Antibody Fv Variants Against Ferredoxin

The target is ferredoxin: MSAEEVVVSVDTARCVGTGLCAATAPADLELGPDGRARPRRARSTEVGELTEAAELCPMEAIAVHRAATGEQIAPLW

The starting antibody Fv, numbered sequentially along each chain, is: VH: QVQLVQSGAEVKKPGASVKVSCKASGYTFTNSRIHWVRQAPGQGLEWVGWIRPDYGITFYAQKFRGRVTMTRDTSISTAYMELSRLRSDDTAVYYCARTPRSPTEPDNQFDPWGRGTLVTVSS VL: QAVLTQPPSVSGAPGQRVTISCTGSSSNIGGFGDVHWYQQLPGTAPKLLIYEDDNRPSGVPDRFSGSKSGTSASLAITGLQAEDEADYYCWSRDSDSRYRVFGGGTQLTVL

Predicted complex (target, then binder):
Amino acid sequence: MSAEEVVVSVDTARCVGTGLCAATAPADLELGPDGRARPRRARSTEVGELTEAAELCPMEAIAVHRAATGEQIAPLW
Amino acid sequence: QVQLVQSGAEVKKPGASVKVSCKASGYTFTNSRIHWVRQAPGQGLEWVGWIRPDYGITFYAQKFRGRVTMTRDTSISTAYMELSRLRSDDTAVYYCARTPRSPTEPDNQFDPWGRGTLVTVSS
Amino acid sequence: QAVLTQPPSVSGAPGQRVTISCTGSSSNIGGFGDVHWYQQLPGTAPKLLIYEDDNRPSGVPDRFSGSKSGTSASLAITGLQAEDEADYYCWSRDSDSRYRVFGGGTQLTVL
């Protein structure tokens, strides 16, 4: 089968509306009208880009989970 | 069972570089960040940075930026920390540590630290 | 740079209770920074004692407990024993700097 799918989520309590987190993964994240990042789509195969976005987000507001298992793959602690 | 085995003690002169290794076993190396932490003699713990081994993503404390490089070789489950332009106040024990497990793991596993690598910088 | 503040030393008699404080700020403990506690026996590497504020790893006695309130965390040790004599460090993450930050360490003496 094809590439592994992941689900990206944004913790709105952690995301303070700077918008910078969305710029690191533009295929999967966009700036919402409130200035906070939000997912563009339900699932993605851009695992590397999303992993980097989640690992380097200053507020750790972005999380990435395997679609099949629900395992959180980013951020690591 | 989970182990982080570090390279041996080093004596260096000011201006030199040192590269410390940290070999992981007993778990899937690419599933956890490796943190590097140092402790000068008689002092507390100081965080240097972390590496995520699968993608090689790194993040360093500002104090070490420009002098530290963290790398890994996933084929031998080994992380490395290189510190350049050494000075006498870099004398410390350098530890690698796997981060504490998140609450999604099935049990409360004890996360290990390496035993430390003493780096002495003297003229 | 963000720093967590611990008392430099605490002491207690065998069987007694001691607490060790760890004070940070809204960018770490008071925000989304989980607190971990480490025990360092003389001449050894640090050992995880409490993770994510109040959880004990397997093998850590229940006389060790952690708590967090506001911008501070606390490690409590009851039934104090001679082998508890060690240095204790808190560790958290700071969202402003993205660093992991340690407390300055607390030397526990048992007398």

All structures and binding effects described here are computed predictions, and none has been measured.

The first candidate combines H:Arg52Lys in CDR-H2 with L:Arg93Gln, L:Ser95Ile and L:Arg100Met in CDR-L3 (H: and L: mark the heavy and light chains; target residues have no prefix). Computed binding goes down sharply. In the starting design, H:Arg52 forms a salt bridge with Glu55, hydrogen-bonds to the Ile73 backbone and rests against Thr51 and Leu76. Both light-chain arginines pair with Glu60, and L:Ser95 meets Met59. The variant cannot be placed reliably on the target, so weakened charge pairing is only a plausible cause. The starting design remains the current lead.

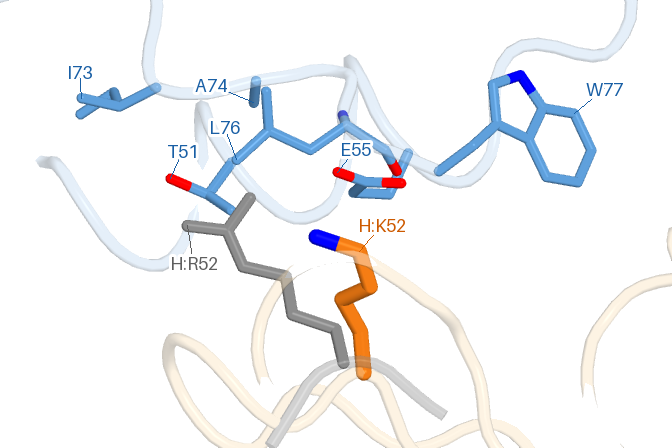
H:Arg52Lys, with the old side chain gray, the new one orange, and target residues including Glu55, Ile73 and Leu76 blue. The close-ups each come from a single predicted structure, whose polar contacts are dashed; the text counts only contacts that most of the models share.

With H:Ser32Thr, H:Ile57Leu, H:Pro100Thr and L:Arg100His, computed binding goes up, and all four are carried forward. In CDR-H3, H:Thr100 makes a backbone-to-backbone hydrogen bond with Trp77, which the proline only grazed. Proline lacks an amide hydrogen and restricts the backbone, so its removal may help, although no substitution is isolated here. L:His100 keeps the Trp77 contact without the Glu60 salt bridge, H:Leu57 keeps Glu55 but loses Glu52 and Leu56, and H:Thr32 stays marginal to Leu76. Nearby, H:Arg101 gains contact with Gln72, and L:Arg93 with Trp77.

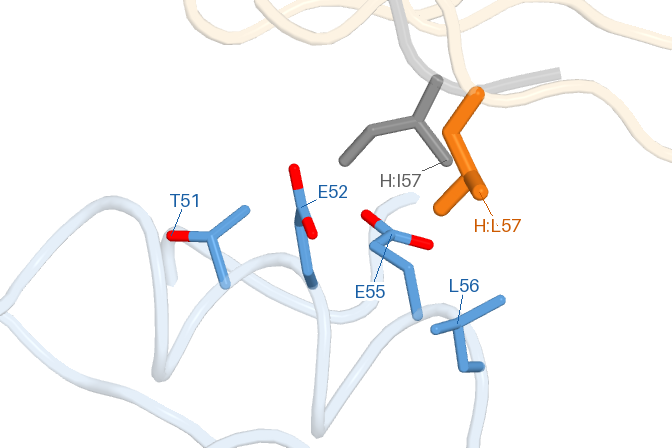
H:Ile57Leu beside target residues Thr51, Glu52, Glu55 and Leu56.

H:Thr99Glu and H:Arg101Phe, both in CDR-H3, send computed binding far down. In the current lead, H:Thr99 lies against Trp77 and hydrogen-bonds to its backbone, while H:Arg101 touches Gln72 and Leu76. No dependable pose emerges for the variant. Adding an acid while removing a base probably suits this acidic target poorly.

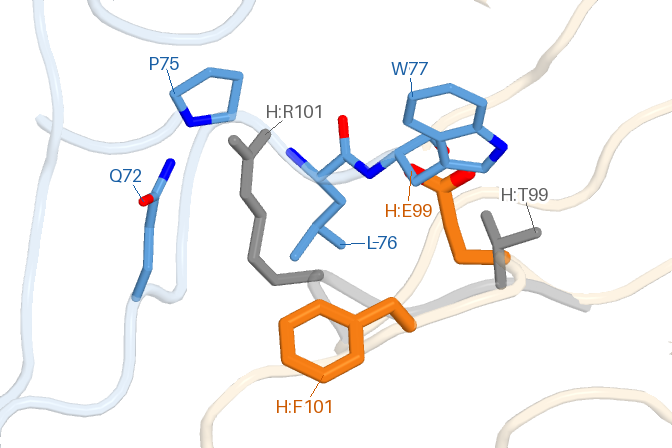
H:Thr99Glu and H:Arg101Phe laid onto the earlier pose, near Gln72, Leu76 and Trp77.

The next candidate pairs H:Thr32Ser in CDR-H1 with L:Asp96Glu in CDR-L3, and computed binding goes down. Serine skims Leu76 much as threonine does, the longer glutamate loses a faint contact with Pro58, and L:Arg93 gains a hydrogen bond to the Pro58 backbone. These small shifts do not explain the decline.

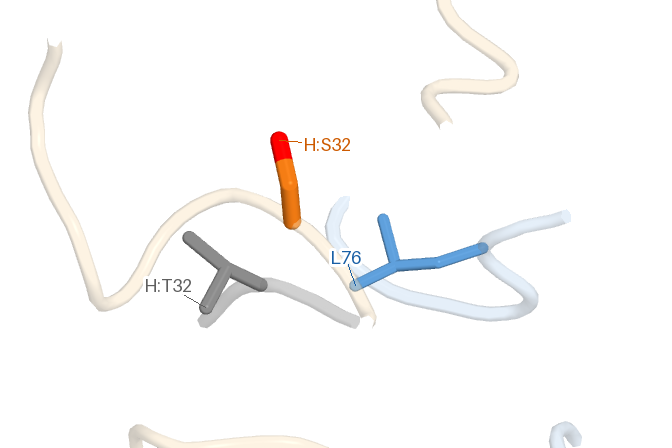
H:Thr32Ser beside target residue Leu76.

When CDR-H2 takes H:Arg52Gln and H:Tyr55Asn, computed binding goes down steeply. The modelled complex is too uncertain to read, but glutamine cannot reproduce the arginine's salt bridge to Glu55, and asparagine lacks the ring that covers Gly48 and Thr51 on the target helix. Either loss could be responsible.

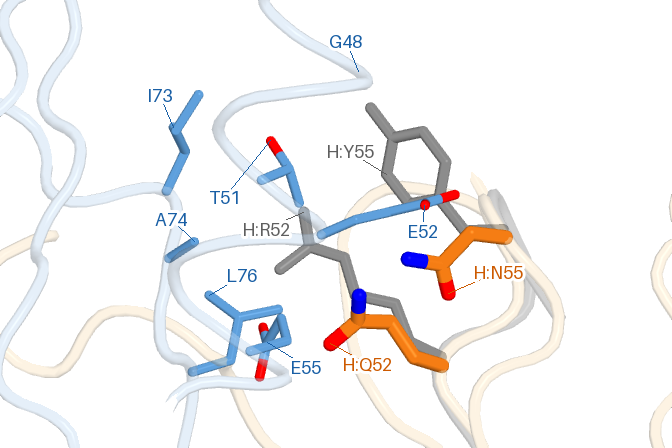
H:Arg52Gln and H:Tyr55Asn laid onto the earlier pose, near Gly48, Thr51, Glu55 and Ile73.

The single substitution L:Ser97Gly takes computed binding up and joins the current lead. The serine has no stable contact with the target, whereas the glycine forms a main-chain hydrogen bond with Pro58, and neighbouring L:Asp96 settles against the same proline. Glycine can adopt backbone angles that are costly for other residues, which probably lets CDR-L3 fit this target loop more closely.

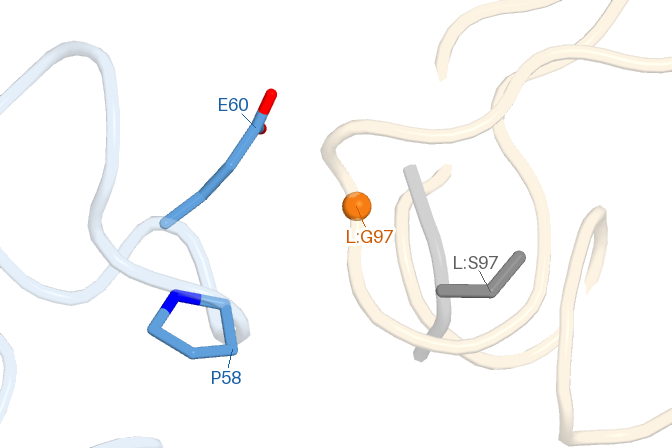
L:Ser97Gly with target residues Pro58 and Glu60.

H:Arg33Glu in CDR-H1, together with L:Gly31Gln in CDR-L1, brings computed binding down by a wide margin. H:Arg33 normally pairs with Glu55, hydrogen-bonds to the Leu76 backbone and lies against Leu76 and Trp77, while L:Gly31 merely brushes Arg14. The variant has no trustworthy pose, but repulsion between the new glutamate and Glu55 is a reasonable inference.

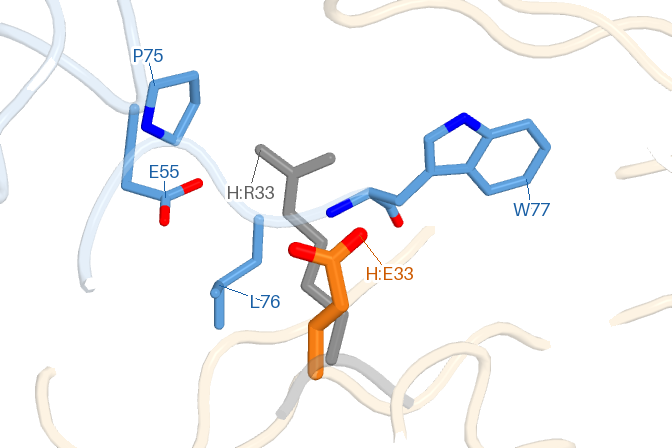
H:Arg33Glu laid onto the earlier pose, near Glu55, Leu76 and Trp77.

For H:Asp107Ser in CDR-H3 with L:Trp91Gln in CDR-L3, computed binding goes down heavily. L:Trp91 sits against Trp77, and glutamine makes no lasting contact in its place. L:His36 also loses Trp77, and the hydrogen bonds from H:Arg33 and H:His35 to the target backbone disappear. H:Ser107 grazes Trp77, unlike the aspartate, and H:Pro106 and H:Trp50 gain contacts, evidently without compensating. The large aromatic ring may help seat Trp77, though the aspartate could also support the loop.

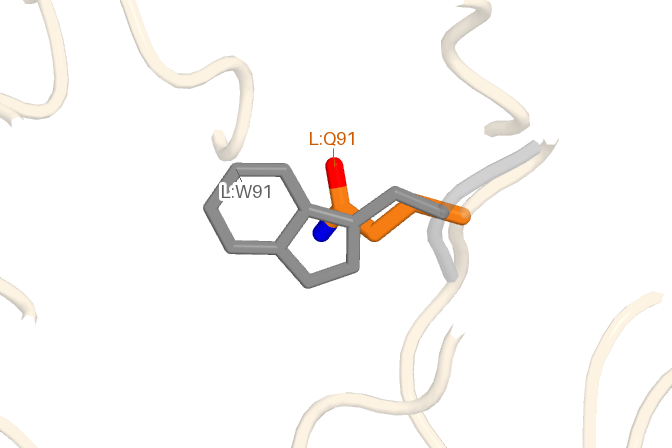
L:Trp91Gln, with the old binder laid onto the new pose and no target residue near enough to draw.

H:Ser102Gly and L:Phe32Ile leave computed binding about level, so neither is kept. Isoleucine covers Met59 and Glu60 as phenylalanine does, suggesting that this CDR-L1 position does not need a ring. The glycine in CDR-H3 gives up only a glancing contact with Glu71. Elsewhere, a new hydrogen bond from L:Asp34 to Trp77 may offset the packing that L:Asp96 and L:Arg98 lose.

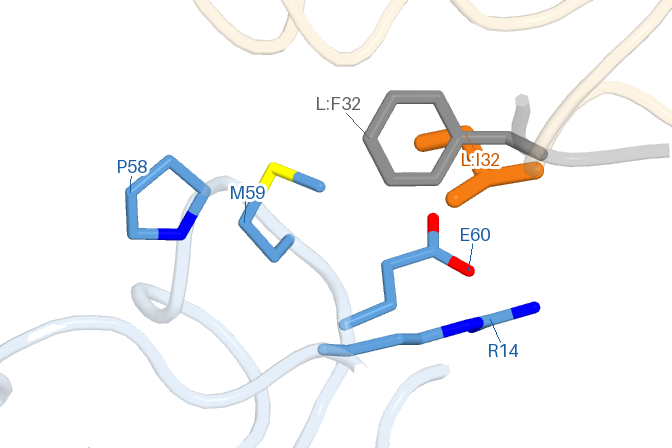
L:Phe32Ile with target residues Arg14, Pro58, Met59 and Glu60.

After L:Asp34Glu in CDR-L1, computed binding is essentially unchanged, and the current lead stands. Both acids rest against Trp77. The added methylene preserves the charge and finds no new partner, so the position appears to tolerate either length.

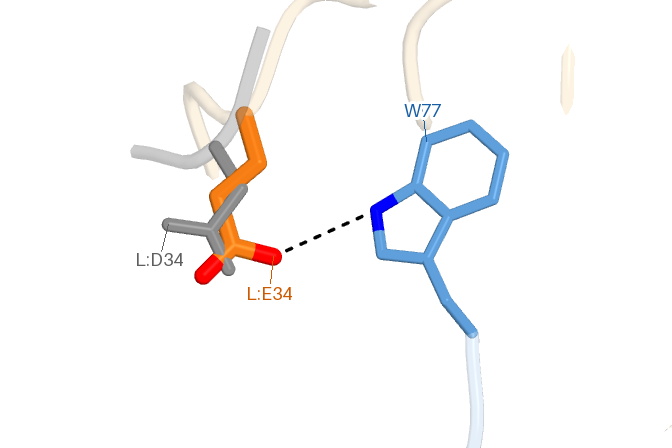
L:Asp34Glu beside target residue Trp77.

L:Arg93Phe, alone in CDR-L3, moves computed binding down. Phenylalanine retains the contact with Trp77 but cannot form the salt bridge to Glu60, and L:Asp96 slips away from Pro58. The arginine's charge therefore seems to matter beyond its bulk, perhaps especially now that L:His100 has replaced the other arginine that paired with Glu60.

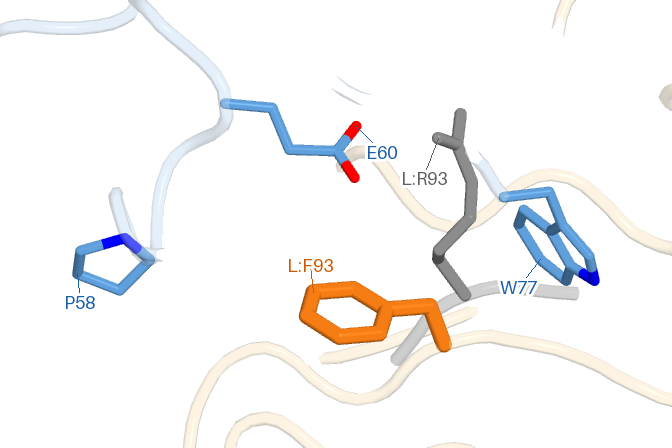
L:Arg93Phe with target residues Pro58, Glu60 and Trp77.

A candidate carrying only H:Arg33Gln sees computed binding go down sharply. Glutamine still touches Leu76, but the Glu55 salt bridge becomes a neutral hydrogen bond, and the links to Trp77 and the Leu76 backbone vanish. H:His35 and H:Thr99 also lose their hydrogen bonds to the Trp77 backbone. This spreading loss suggests that the arginine both engages the helix and holds the end of the target chain where other residues can reach it.

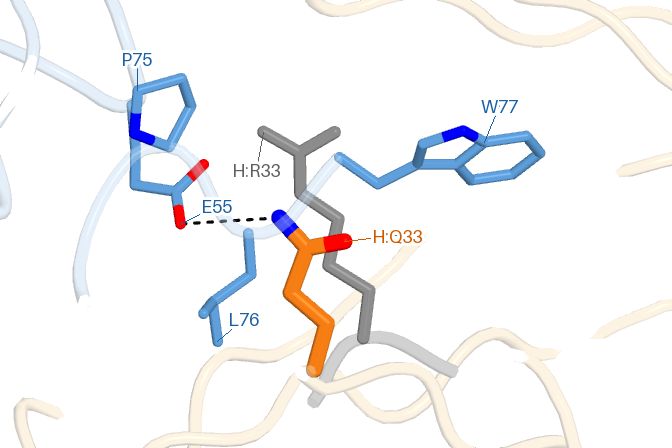
H:Arg33Gln with target residues Glu55, Pro75, Leu76 and Trp77.

H:Arg101Ile, a single substitution in CDR-H3, takes computed binding down. The arginine lies along Gln72 and Leu76, whereas isoleucine keeps no consistent contact with the target. The shorter, branched side chain probably cannot reach this loop, and it also removes a positive charge facing an acidic protein.

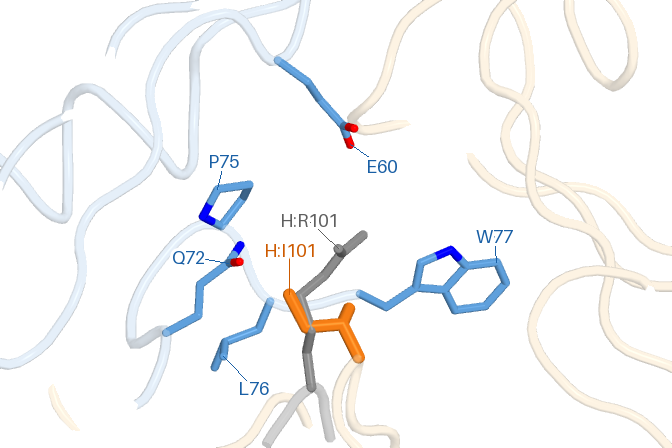
H:Arg101Ile with target residues Gln72, Pro75, Leu76 and Trp77.

With H:Leu57Ile and L:Phe32Leu, computed binding goes up, and this candidate becomes the current lead. In the preceding lead, H:Leu57 of CDR-H2 reaches Glu52 and Glu55; the restored isoleucine adds Thr51 and Leu56, perhaps because its branch near the backbone fits the helix better. L:Leu32 keeps Met59 and exchanges Glu60 for Arg14, while H:Arg101 loses Leu76. The gain cannot be assigned to either substitution alone.

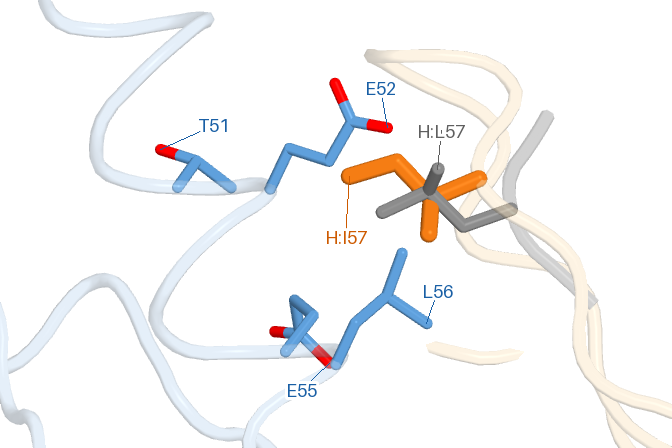
H:Leu57Ile beside target residues Thr51, Glu52, Glu55 and Leu56.

Combining H:Arg33Gln with L:Leu32Phe sends computed binding far down. Glutamine offers only a hydrogen bond to Glu55 in place of the arginine's salt bridge and its contacts with Leu76 and Trp77. H:His35 and H:Thr99 again let go of the Trp77 backbone. Phenylalanine just brushes Pro58, Met59 and Glu60, where leucine rests on Arg14 and Met59. Given its earlier effect alone, the glutamine probably accounts for much of the loss.

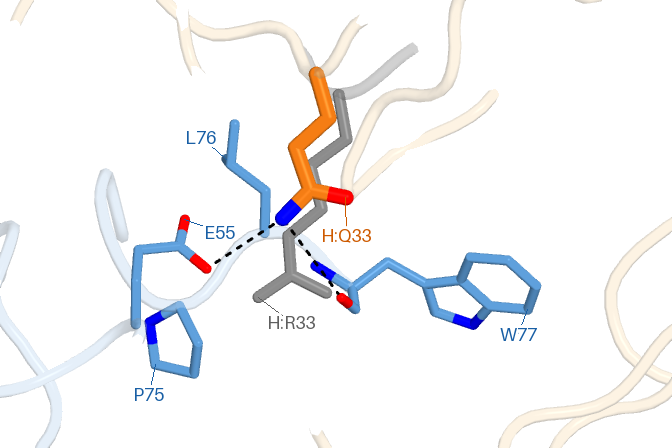
H:Arg33Gln with target residues Glu55, Pro75, Leu76 and Trp77.

When the light chain takes L:Leu32Phe, L:Ser95Phe, L:Gly97Ser and L:His100Arg, computed binding goes down steeply. L:Phe32 retains Arg14 and Met59, L:Phe95 presses on Met59 and Glu60 where serine only skims the loop, and L:Arg100 regains the Glu60 salt bridge while keeping Trp77. However, L:Ser97 loses the main-chain hydrogen bond to Pro58, and L:Asp96, L:Arg98 and H:Ile57 lose packing against Pro58, Leu56 and Thr51, respectively. The fit of the CDR-L3 backbone may matter more than the added side-chain contacts, though the four effects cannot be separated.

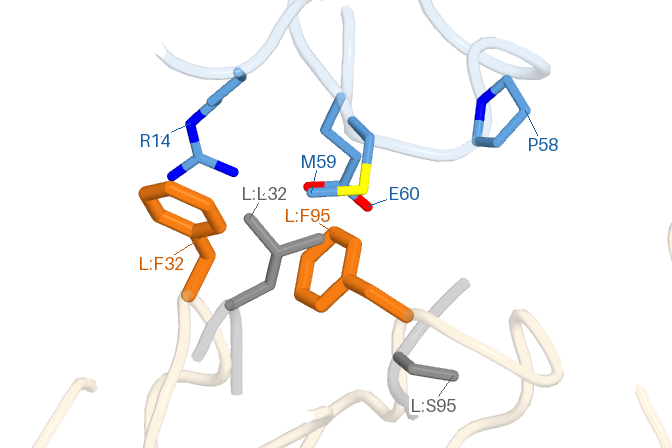
L:Leu32Phe and L:Ser95Phe with target residues Arg14, Pro58, Met59 and Glu60.

For the candidate carrying H:Thr32Ser, H:Arg101Tyr, L:Arg93Leu and L:Gly97Asp, computed binding goes down heavily. In the current lead, H:Thr32 grazes Leu76, H:Arg101 meets Gln72, L:Arg93 pairs with Glu60 and touches Trp77, and L:Gly97 hydrogen-bonds to Pro58. The variant's placement is too uncertain to assign contacts. Removing two arginines and adding an aspartate probably opposes the target's negative charge, and losing the glycine may strain the loop.

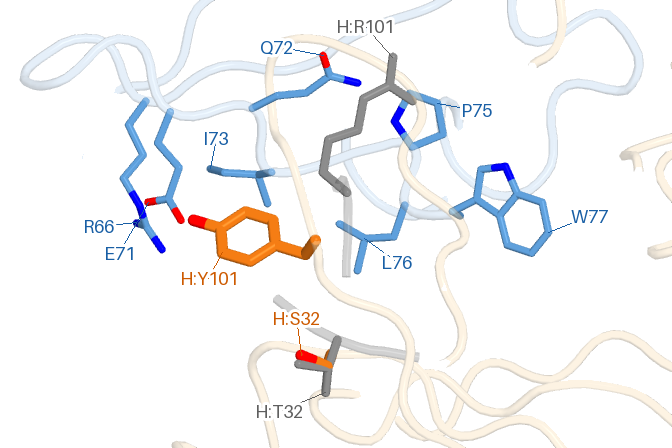
H:Arg101Tyr and H:Thr32Ser laid onto the earlier pose, near Glu71, Gln72, Leu76 and Trp77.

L:Leu32Tyr and L:His36Ala, both in CDR-L1, bring computed binding down by a wide margin. Tyrosine does not maintain the leucine's contacts with Arg14 and Met59, and alanine loses the histidine's contact with Trp77. L:His100 parts from Trp77 as well. Removing the histidine ring may loosen the pocket around that tryptophan, although a poor fit of the larger, more polar tyrosine could also contribute.

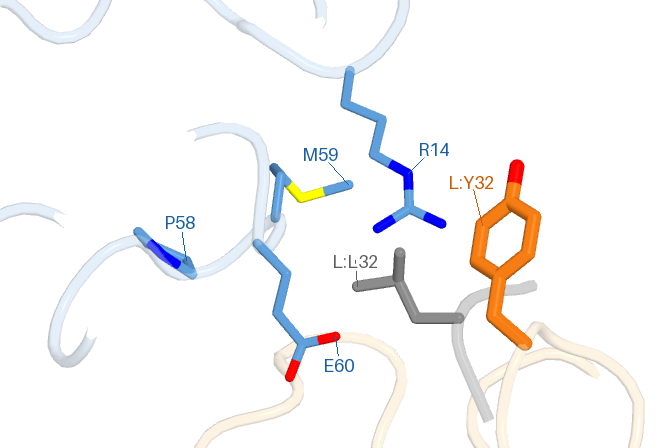
L:Leu32Tyr with target residues Arg14, Pro58, Met59 and Glu60.

The best design overall is the lead formed by H:Leu57Ile and L:Phe32Leu. It differs from the start by H:Ser32Thr, H:Pro100Thr, L:Phe32Leu, L:Ser97Gly and L:Arg100His. Its computed binding is far above that of the starting design, and its interface is predicted with moderate confidence.

Its sequence is: VH: QVQLVQSGAEVKKPGASVKVSCKASGYTFTNTRIHWVRQAPGQGLEWVGWIRPDYGITFYAQKFRGRVTMTRDTSISTAYMELSRLRSDDTAVYYCARTTRSPTEPDNQFDPWGRGTLVTVSS VL: QAVLTQPPSVSGAPGQRVTISCTGSSSNIGGLGDVHWYQQLPGTAPKLLIYEDDNRPSGVPDRFSGSKSGTSASLAITGLQAEDEADYYCWSRDSDGRYHVFGGGTQLTVL

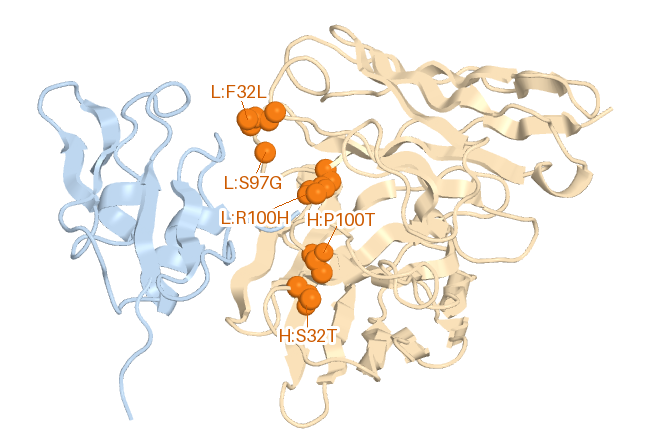
The whole final complex, with the target pale blue, the binder pale orange and the side chains that differ from the start as orange spheres.

The predictions favor a binder that meets this target's acids with arginine and encloses Trp77. H:Arg33, which links Glu55 to Leu76 and Trp77, has the clearest support. Single substitutions also support L:Arg93 against Glu60 and H:Arg101 beside Gln72, whereas the case for H:Arg52 at Glu55 rests on combined changes. Around Trp77, the favored arrangement uses the rings of L:Trp91, L:His36 and L:His100, with H:His35, H:Thr99 and H:Thr100 hydrogen-bonding to its backbone.

Elsewhere, the predictions favor aromatic H:Tyr55 and branched H:Ile57 on the helix, a nonpolar side chain such as L:Leu32 near Met59, and flexible L:Gly97 beside Pro58. They disfavor neutral or acidic replacements for those four arginines, along with variants that remove rings around Trp77. Positive charge is not sufficient in itself, since the best design forgoes a second salt bridge to Glu60 while keeping its backbone hydrogen bonds to Pro58 and Trp77.